# Mutating a minibinder against a Bradyrhizobium HEPN domain protein

The target was a HEPN domain-containing protein from Bradyrhizobium.

Target sequence: MVDDAELHIDKLAYAVALLEGAKRIHSSAPGEDISRIGIPFYLLIGFSIENGLKALLQFQGQHQRDVQRSHDLAGLLAITEGLRERLWPGAAKDVEHLSRYHKEYWFRYPESAATADVFKAESACMMVDHLLAHIAHLMATEKSSAI

Starting binder: MSELEKYIESAKSAAEKLAENLAKKLSEDDPAYKKIRKGIEELDKLVKNKKEFSKAFSKLFSDLLEEIRKNR

This is the structural model for those sequences.
């Protein structure tokens, strides 16, 4: 088992891997078969954001049980330190918008996923690239509080 | 500056900072470190092609984080 001081690196690696998976889904259906593959795509996007935020929170010493089991992306973002002010102006709103669907498991089930108001797949990939880059930067430049 | 340009600069900055941390544990001649530095140079060449930049970002950060995990 990886100890608590190293868990944030593993979570960030999982977040990057989930984003890679989402990008491969998008690439396999360029331009449009989003109705066929869109549910898996946004499921991976949501979990990529979740694991990235949890990686940063673990690094910052905020790894309580209710935080670690949360799927509320907006709530997780709100309790990070230093991340929100580094994001481009629309990125926090995109996370908050997706959080409305992700925390309620909308992308697990076809009947709810079909009605979700989501943004373009390419824009989602770029937003998560941006988010994970800043998370990685904070973890690389600031002192860990996990211990 | 456009949102794309801000994303590209953020990604390059994060990769550079993580590579600096890795350099504290690996020599500059280490093949793994050289691969990381080459990946960063490739990102810089792709700044006008967002699709290819995004693919290179995923590869680079996956490799970078794996090397950090191996050397912690």
């Amino acid at each position: 088992m990886v100890d608590d001081a190293e868990l944030h690196i593993d979570k960030l690696a999982y977040a990057v891997a989930l984003l890679e998976g989402a990008k491969r889904i998008h690439s396999s259906a360029p331009g449009e078969d989003i109705s066929r593959i869109g549910i898996p795509f946004y499921l991976l996007i949501g979990f990529s954001i979740e694991n990235g935020l949890k990686a940063l929170l673990q690094f910052q010493g905020q790894h309580q049980r209710d935080v670690q089991r949360s799927h509320d992306l907006a709530g997780l973002l709100a309790i990070t330190e230093g991340l929100r002010e580094r994001l481009w102006p629309g990125a926090a709103k995109d996370v908050e918008h997706l959080s409305r669907y992700h925390k309620e498991y909308w992308f697990r089930y076809p009947e709810s996923a079909a009605t979700a108001d989501v943004f373009k797949a390419e824009s989602a990939c770029m937003m998560v690239d941006h988010l994970l880059a800043h998370i990685a930067h904070l973890m690389a430049t600031e002192k860990s509080s996990a211990i | 500056m456009s949102e794309l340009e801000k994303y590209i600069e953020s990604a390059k900055s994060a990769a550079e900072k993580l590579a600096e941390n890795l350099a504290k544990k690996l020599s500059e001649d280490d093949p793994a470190y050289k691969k990381i530095r080459k990946g960063i140079e490739e990102l810089d060449k792709l700044v006008k092609n967002k699709k290819e930049f995004s693919k290179a970002f995923s590869k680079l950060f996956s490799d970078l984080l794996e090397e950090i995990r191996k050397n912690r």

All structures and outcomes below were computed rather than measured, so real binding may differ.

## 1. F57N

The F57N variant was predicted to lose affinity. Phe57, on the binder's third helix, had rested against target Asp129 and Ala133, whereas with asparagine the binder had no reliable placement. A small polar amide probably could not cover the surface the ring had. The starting design remained the incumbent, the best so far.

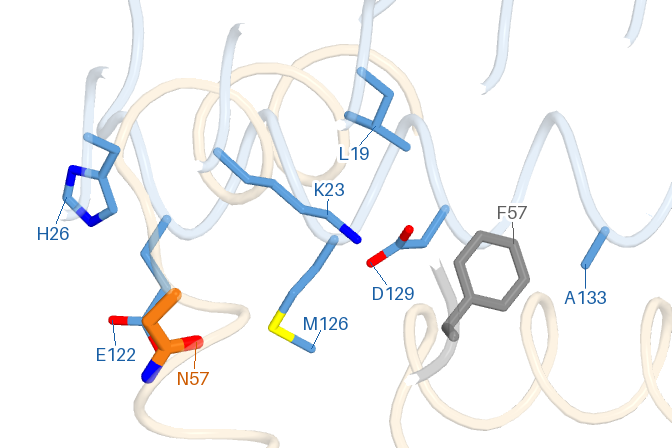
F57N overlaid on the earlier pose, with the old side chain gray, the new one orange and target residues, including Asp129 and Ala133, blue. These views use one predicted model apiece and draw its polar contacts as dashes; the text follows the consensus of the predictions, so the two can differ.

## 2. S54T

Predicted affinity was compromised by S54T. Binder Ser54, also on helix 3, had hydrogen-bonded to target Lys23 and Asp129, and the variant gave no trustworthy complex. Threonine keeps the hydroxyl, but its branched shape is less comfortable in a helix and may have disturbed those bonds. Serine stayed.

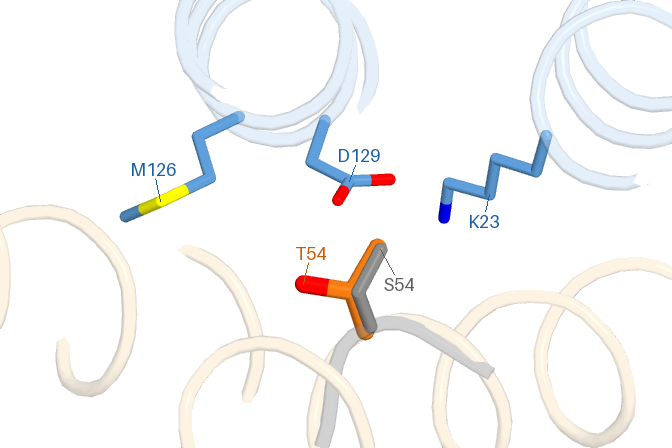
S54T on the earlier pose, beside target Lys23, Met126 and Asp129.

## 3. N21Q

In the N21Q variant, the binder's modelled hold on the target was weaker. Asn21, on binder helix 1, had only grazed target Ala140, yet the slightly longer glutamine left the binding mode uncertain. So faint a contact does not explain the loss. The mutation was dropped.

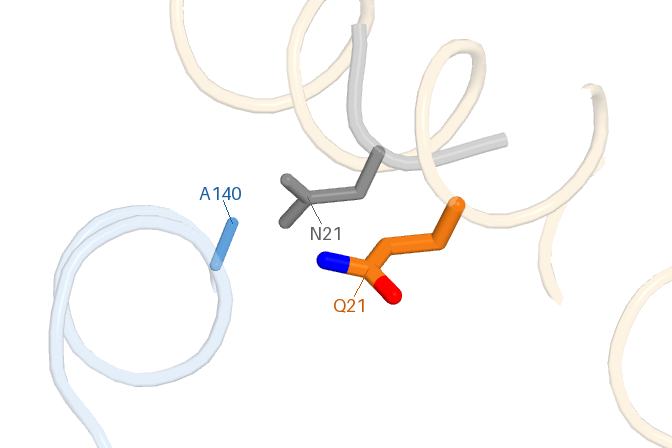
N21Q near target Ala140.

## 4. F57H

With F57H, predicted binding was down against the incumbent. Histidine offered a ring where binder Phe57 had met target Asp129 and Ala133, but no dependable complex formed. Histidine and asparagine are both smaller and more polar than phenylalanine, suggesting that this spot favored the nonpolar ring, which was retained.

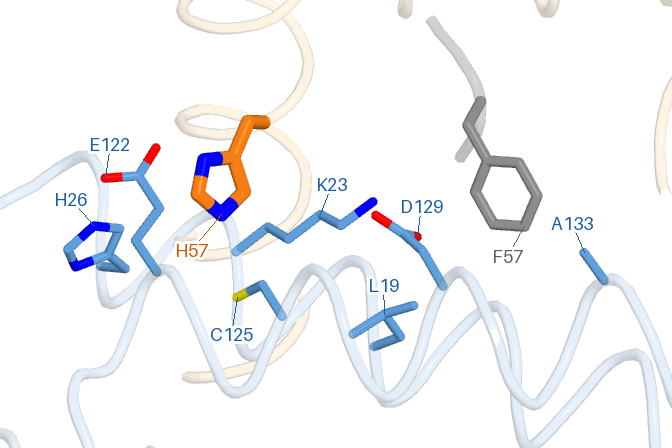
F57H on the earlier pose, with target Leu19, Lys23, Asp129 and Ala133.

## 5. A14H

The computed interaction of the A14H variant lost strength against the incumbent. Binder Ala14 had tucked against target Ala136 and His137, and with histidine the docking became unclear. Alanine lets helices approach closely, so a ring may simply have been too large. Alanine was kept.

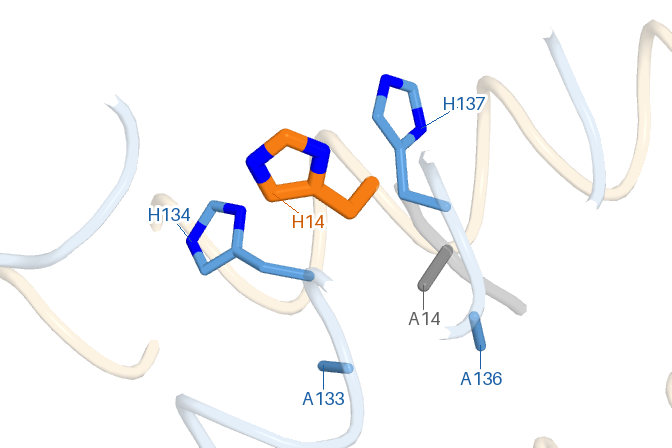
A14H among target Ala133, His134, Ala136 and His137.

## 6. K6E+F61L

K6E+F61L made the binder far stickier toward the target in the prediction. On helix 1, Lys6 had lacked a steady partner, while Glu6 brushed target Arg86 and His134. On helix 3, Leu61 sat against target Val16 and Ala136, as Phe61 had.

Elsewhere, binder Ser10 gained a hydrogen bond to target Arg86 and contact with His137, and binder Lys17 reached target Ala140. Binder Tyr7 left target Met126, and binder Ser54 lost its hydrogen bonds to target Lys23.

Leucine may have fitted the nonpolar patch more neatly, and glutamate may have suited the nearby arginine, but neither mutation was tested alone. Both went forward in the new incumbent.

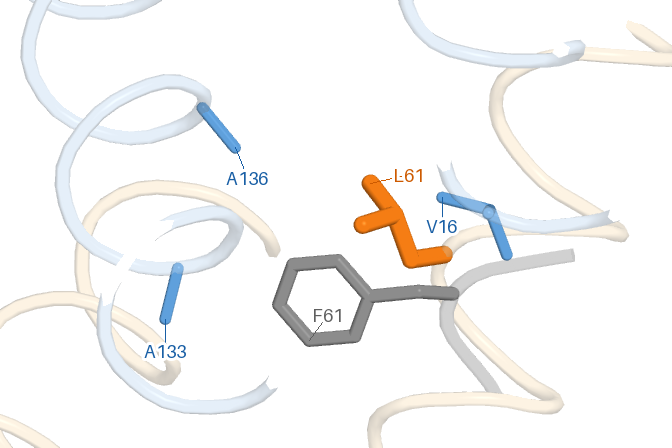
F61L with target Val16, Ala133 and Ala136.

## 7. E3K

The E3K variant lost predicted affinity. Near the start of binder helix 1, lysine leaned on target Trp88 as glutamate had, but the hydrogen bond from binder Ser10 to target Arg86 disappeared. Since the packing survived, the charge reversal or that lost bond may have been responsible. Glu3 stayed.

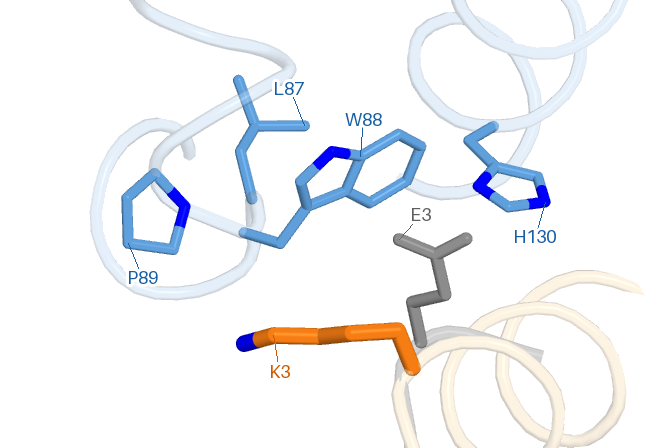
E3K beside target Leu87, Trp88, Pro89 and His130.

## 8. K50Y

Expected affinity was severely compromised by K50Y. Lys50, on binder helix 3, had lain against target Met126, and the variant could not be placed with confidence. Lysine's flexible chain can bend around a neighbor in a way that a rigid ring perhaps could not. The incumbent stood.

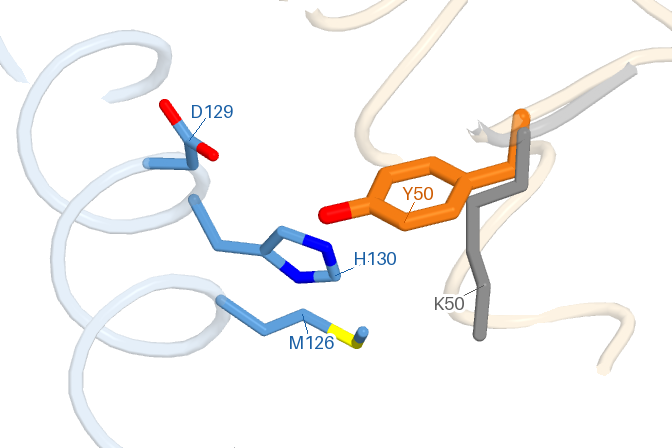
K50Y on the earlier pose, near target Met126, Asp129 and His130.

## 9. K17F

In the K17F variant, the binder's predicted hold was much weaker. Lys17 on helix 1 had touched target Ala140, and phenylalanine gave no convincing arrangement. Even beside a nonpolar partner, this position may have needed a slender side chain with a water-friendly tip. Lysine was retained.

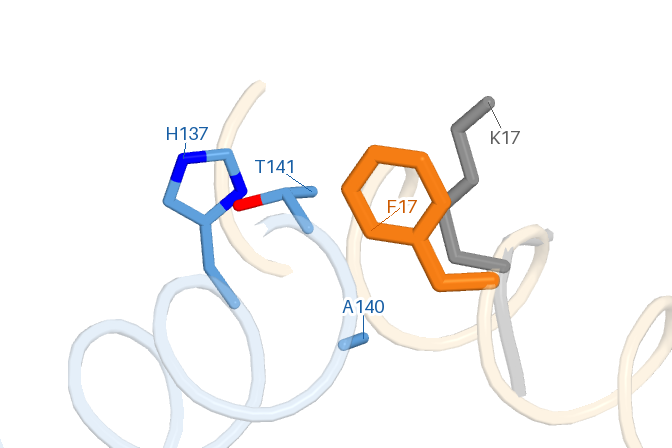
K17F on the earlier pose, near target His137, Ala140 and Thr141.

## 10. R69E+R72K

With R69E+R72K, computed binding was sharply down against the incumbent. Both arginines, at the binder's C-terminal end, had formed salt bridges with target Asp10. Arg69 had also lain against target Ile9 and Ala13, while Arg72 touched target Glu6 and hydrogen-bonded to its backbone.

The variant had no reliable binding mode and was discarded. Glu69 would probably repel target Asp10, and Lys72 would keep the charge with less hydrogen-bonding capacity, but their effects could not be separated.

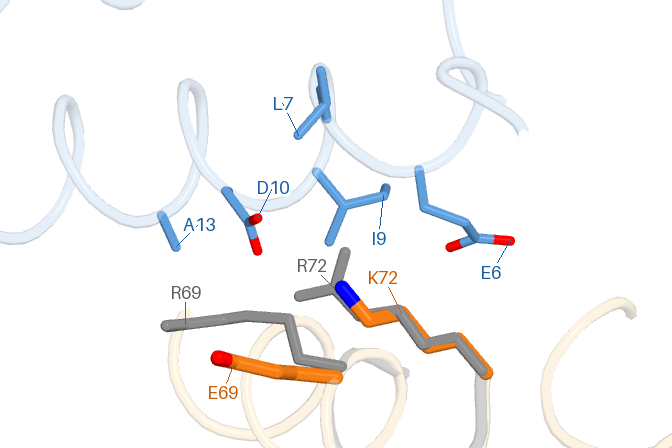
R69E+R72K on the earlier pose, with target Glu6, Ile9, Asp10 and Ala13.

## 11. A14R

The modelled interaction of the A14R variant lost a great deal of strength. Binder Ala14 had nestled against target Ala136 and His137, whereas arginine left the complex unresolved. As with histidine, crowding between the helices was the likely problem, and alanine stayed.

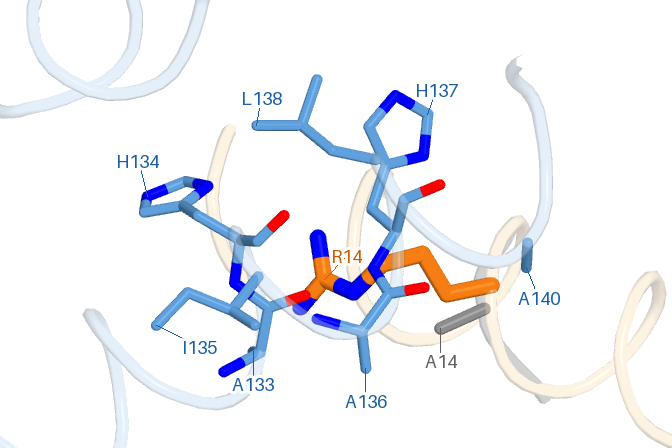
A14R on the earlier pose, by target Ala133, Ala136, His137 and Ala140.

## 12. A14L+K25Q

A14L+K25Q was predicted to leave the binder far less sticky. On helix 1, Ala14 had contacted target Ala136 and His137, while Lys25 had no consistent partner. The variant found no dependable placement and was set aside. Leucine's bulk would fit the emerging picture of a tight space at position 14, though K25Q may have contributed.

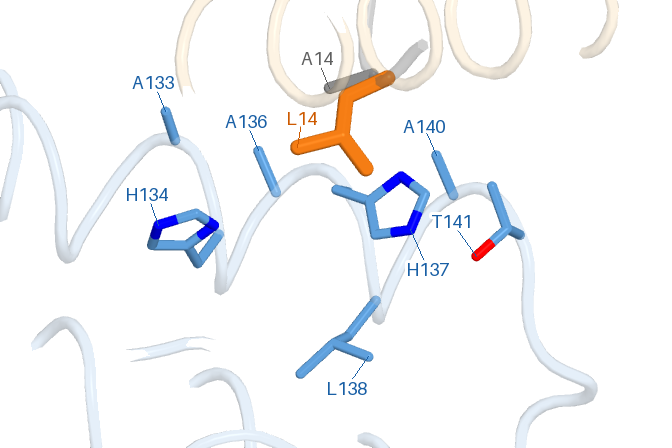
A14L on the earlier pose, facing target Ala133, Ala136 and His137.

## 13. Y7N

The Y7N variant suffered a large loss of predicted affinity. Tyr7, on binder helix 1, had covered target His130 and Ala133, and with asparagine the binder's position was uncertain. The short amide presumably could not replace a broad aromatic face, so tyrosine remained.

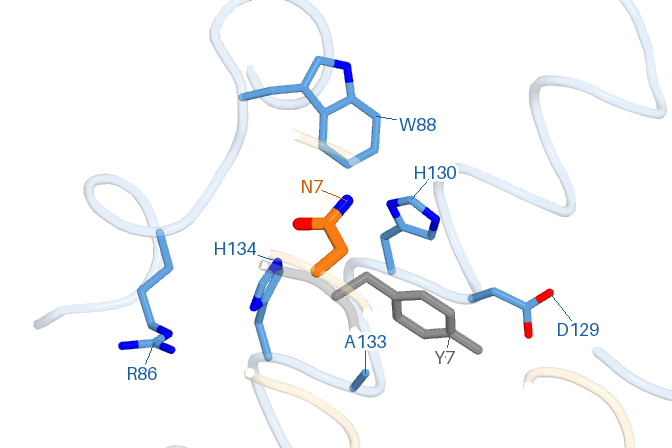
Y7N on the earlier pose, among target Trp88, Asp129, His130 and Ala133.

## 14. L4E

Predicted affinity improved with L4E. Leu4, early in binder helix 1, had made no lasting target contact. Glu4 formed a salt bridge with target Lys120, hydrogen-bonded to the side chain and backbone of Ser123, and rested against Ser123 and Met126. These gains apparently outweighed the like charge of nearby target Glu122.

The binder also shifted. Its Glu6 and Tyr7 met target Trp88, and its Glu3 drew near the similarly charged target Asp94. Binder Tyr7 left target Ala133, and binder Ser10 lost its hydrogen bond to target Arg86 and its packing against His134. This variant became the incumbent.

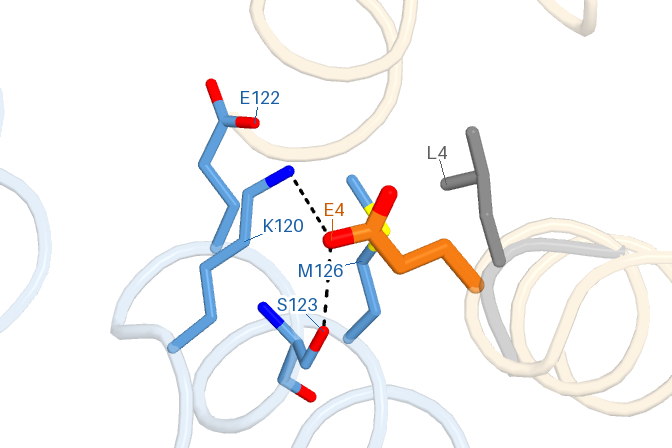
L4E, with the old binder laid onto the new pose, beside target Lys120, Glu122, Ser123 and Met126.

## 15. I68M

In the I68M variant, the binder's computed hold was stronger. Ile68, late in helix 3, had reached only target Ile9. Met68 kept that contact and added target Ala136, Met139 and Ala140. Its longer, unbranched chain seemed to bridge nonpolar surfaces on neighboring target helices. The mutation was carried forward.

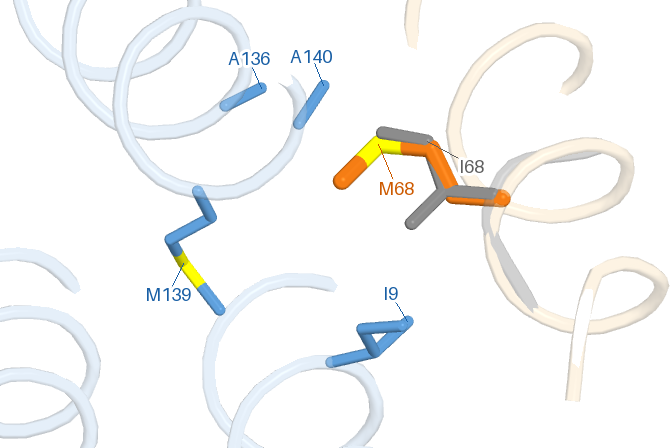
I68M with target Ile9, Ala136, Met139 and Ala140.

## 16. F57Y

With F57Y, predicted binding fell far below the incumbent's. Binder Phe57 had still rested on target Asp129 and Ala133, and merely adding a hydroxyl left no credible complex. All the replacements tried here were more polar, so the cost of burying a polar group could explain them together. Phenylalanine stayed.

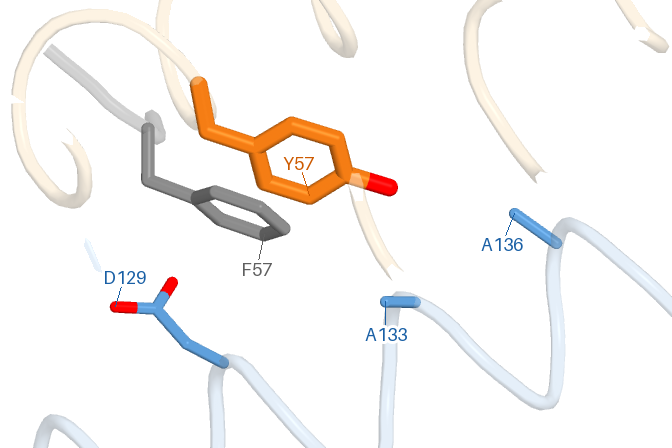
F57Y next to target Asp129, Ala133 and Ala136.

## 17. A11E

The interaction made by the A11E variant was predicted to be much weaker than the incumbent's. Ala11, on binder helix 1, had sat against target His130, and glutamate left the docking in doubt. A larger, negative side chain may have been cramped there, or repelled by target Asp129. It was not kept.

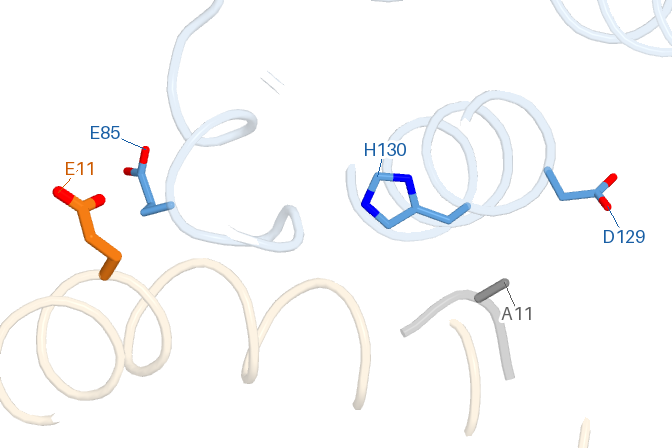
A11E on the earlier pose, near target Glu85, Asp129 and His130.

## 18. D29K+S62N

D29K+S62N left the modelled binder about as sticky as before. Position 29, in a binder loop, had no regular target contact with either side chain. On helix 3, Ser62 had skimmed target Val16, while Asn62 hydrogen-bonded to target Glu20. Binder Ser58 lost its own bond to Glu20, and binder Ala11 gained contact with target Asp129. The incumbent stood.

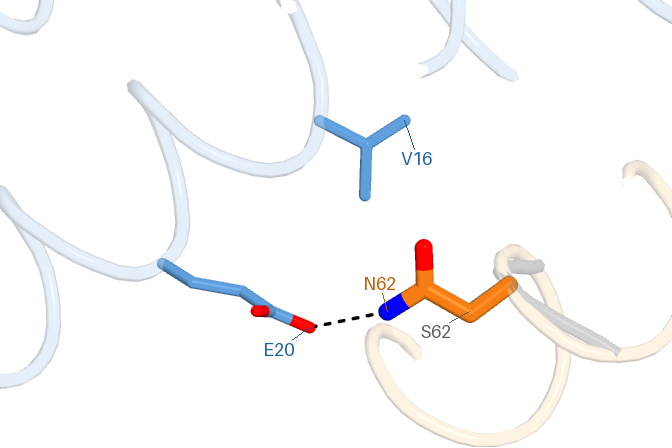
S62N from the double mutant, with target Val16 and Glu20.

## 19. S62N

The S62N variant roughly kept the incumbent's predicted affinity. Again, binder Asn62 traded serine's light touch on target Val16 for a hydrogen bond to Glu20, while binder Ser58 lost its bond to that residue. The exchange probably cancelled out, and the matching outcomes suggested that D29K had mattered little. Ser62 stayed.

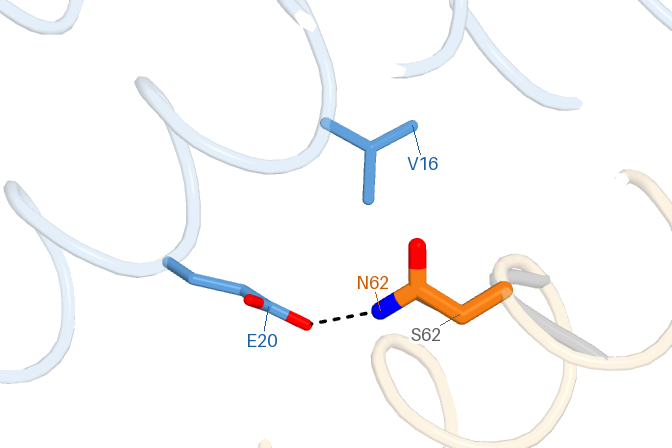
S62N alone, with target Val16 and Glu20.

## The best design

The overall best carried L4E+K6E+F61L+I68M. It had a confidently modelled interface and was predicted to bind far better than the start.

Final sequence: MSEEEEYIESAKSAAEKLAENLAKKLSEDDPAYKKIRKGIEELDKLVKNKKEFSKAFSKLLSDLLEEMRKNR

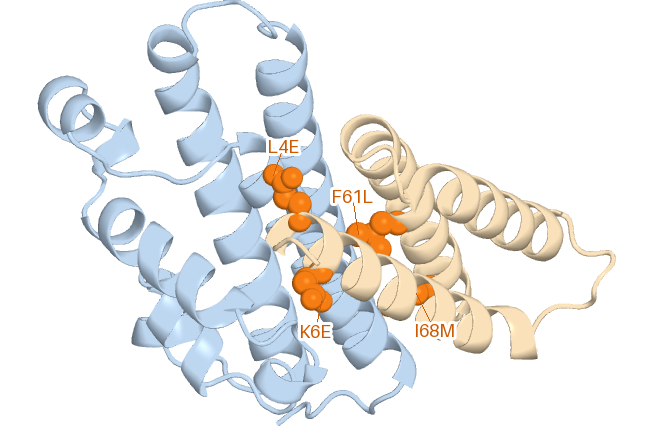
The whole final complex, with the target pale blue, the binder pale orange and the side chains changed by L4E+K6E+F61L+I68M as orange spheres.

## What this target wants from a binder

The predictions favored a nonpolar stripe along binder helix 3: phenylalanine at 57 over target Asp129 and Ala133, leucines at 61 and 65 around target Val16, and methionine at 68 reaching from target Ile9 to Met139. On helix 1, they favored aromatic Tyr7 against target Trp88 and His130, with small alanines at 11 and 14.

Around that core, they favored matched polar groups: binder Glu4 at target Lys120 and Ser123, binder Ser54 and Ser58 among target Glu20, Lys23 and Asp129, and binder Arg69 at target Asp10.

The predictions argued against polar replacements at binder position 57, a short amide at 7, bulk at 14, glutamate at 11, branching at 54 and aromatic rings at 17 or 50. They also disfavored lysine at 3, glutamine at 21 and the paired replacement of the C-terminal arginines. A new hydrogen bond brought no evident gain when an existing one was lost in exchange.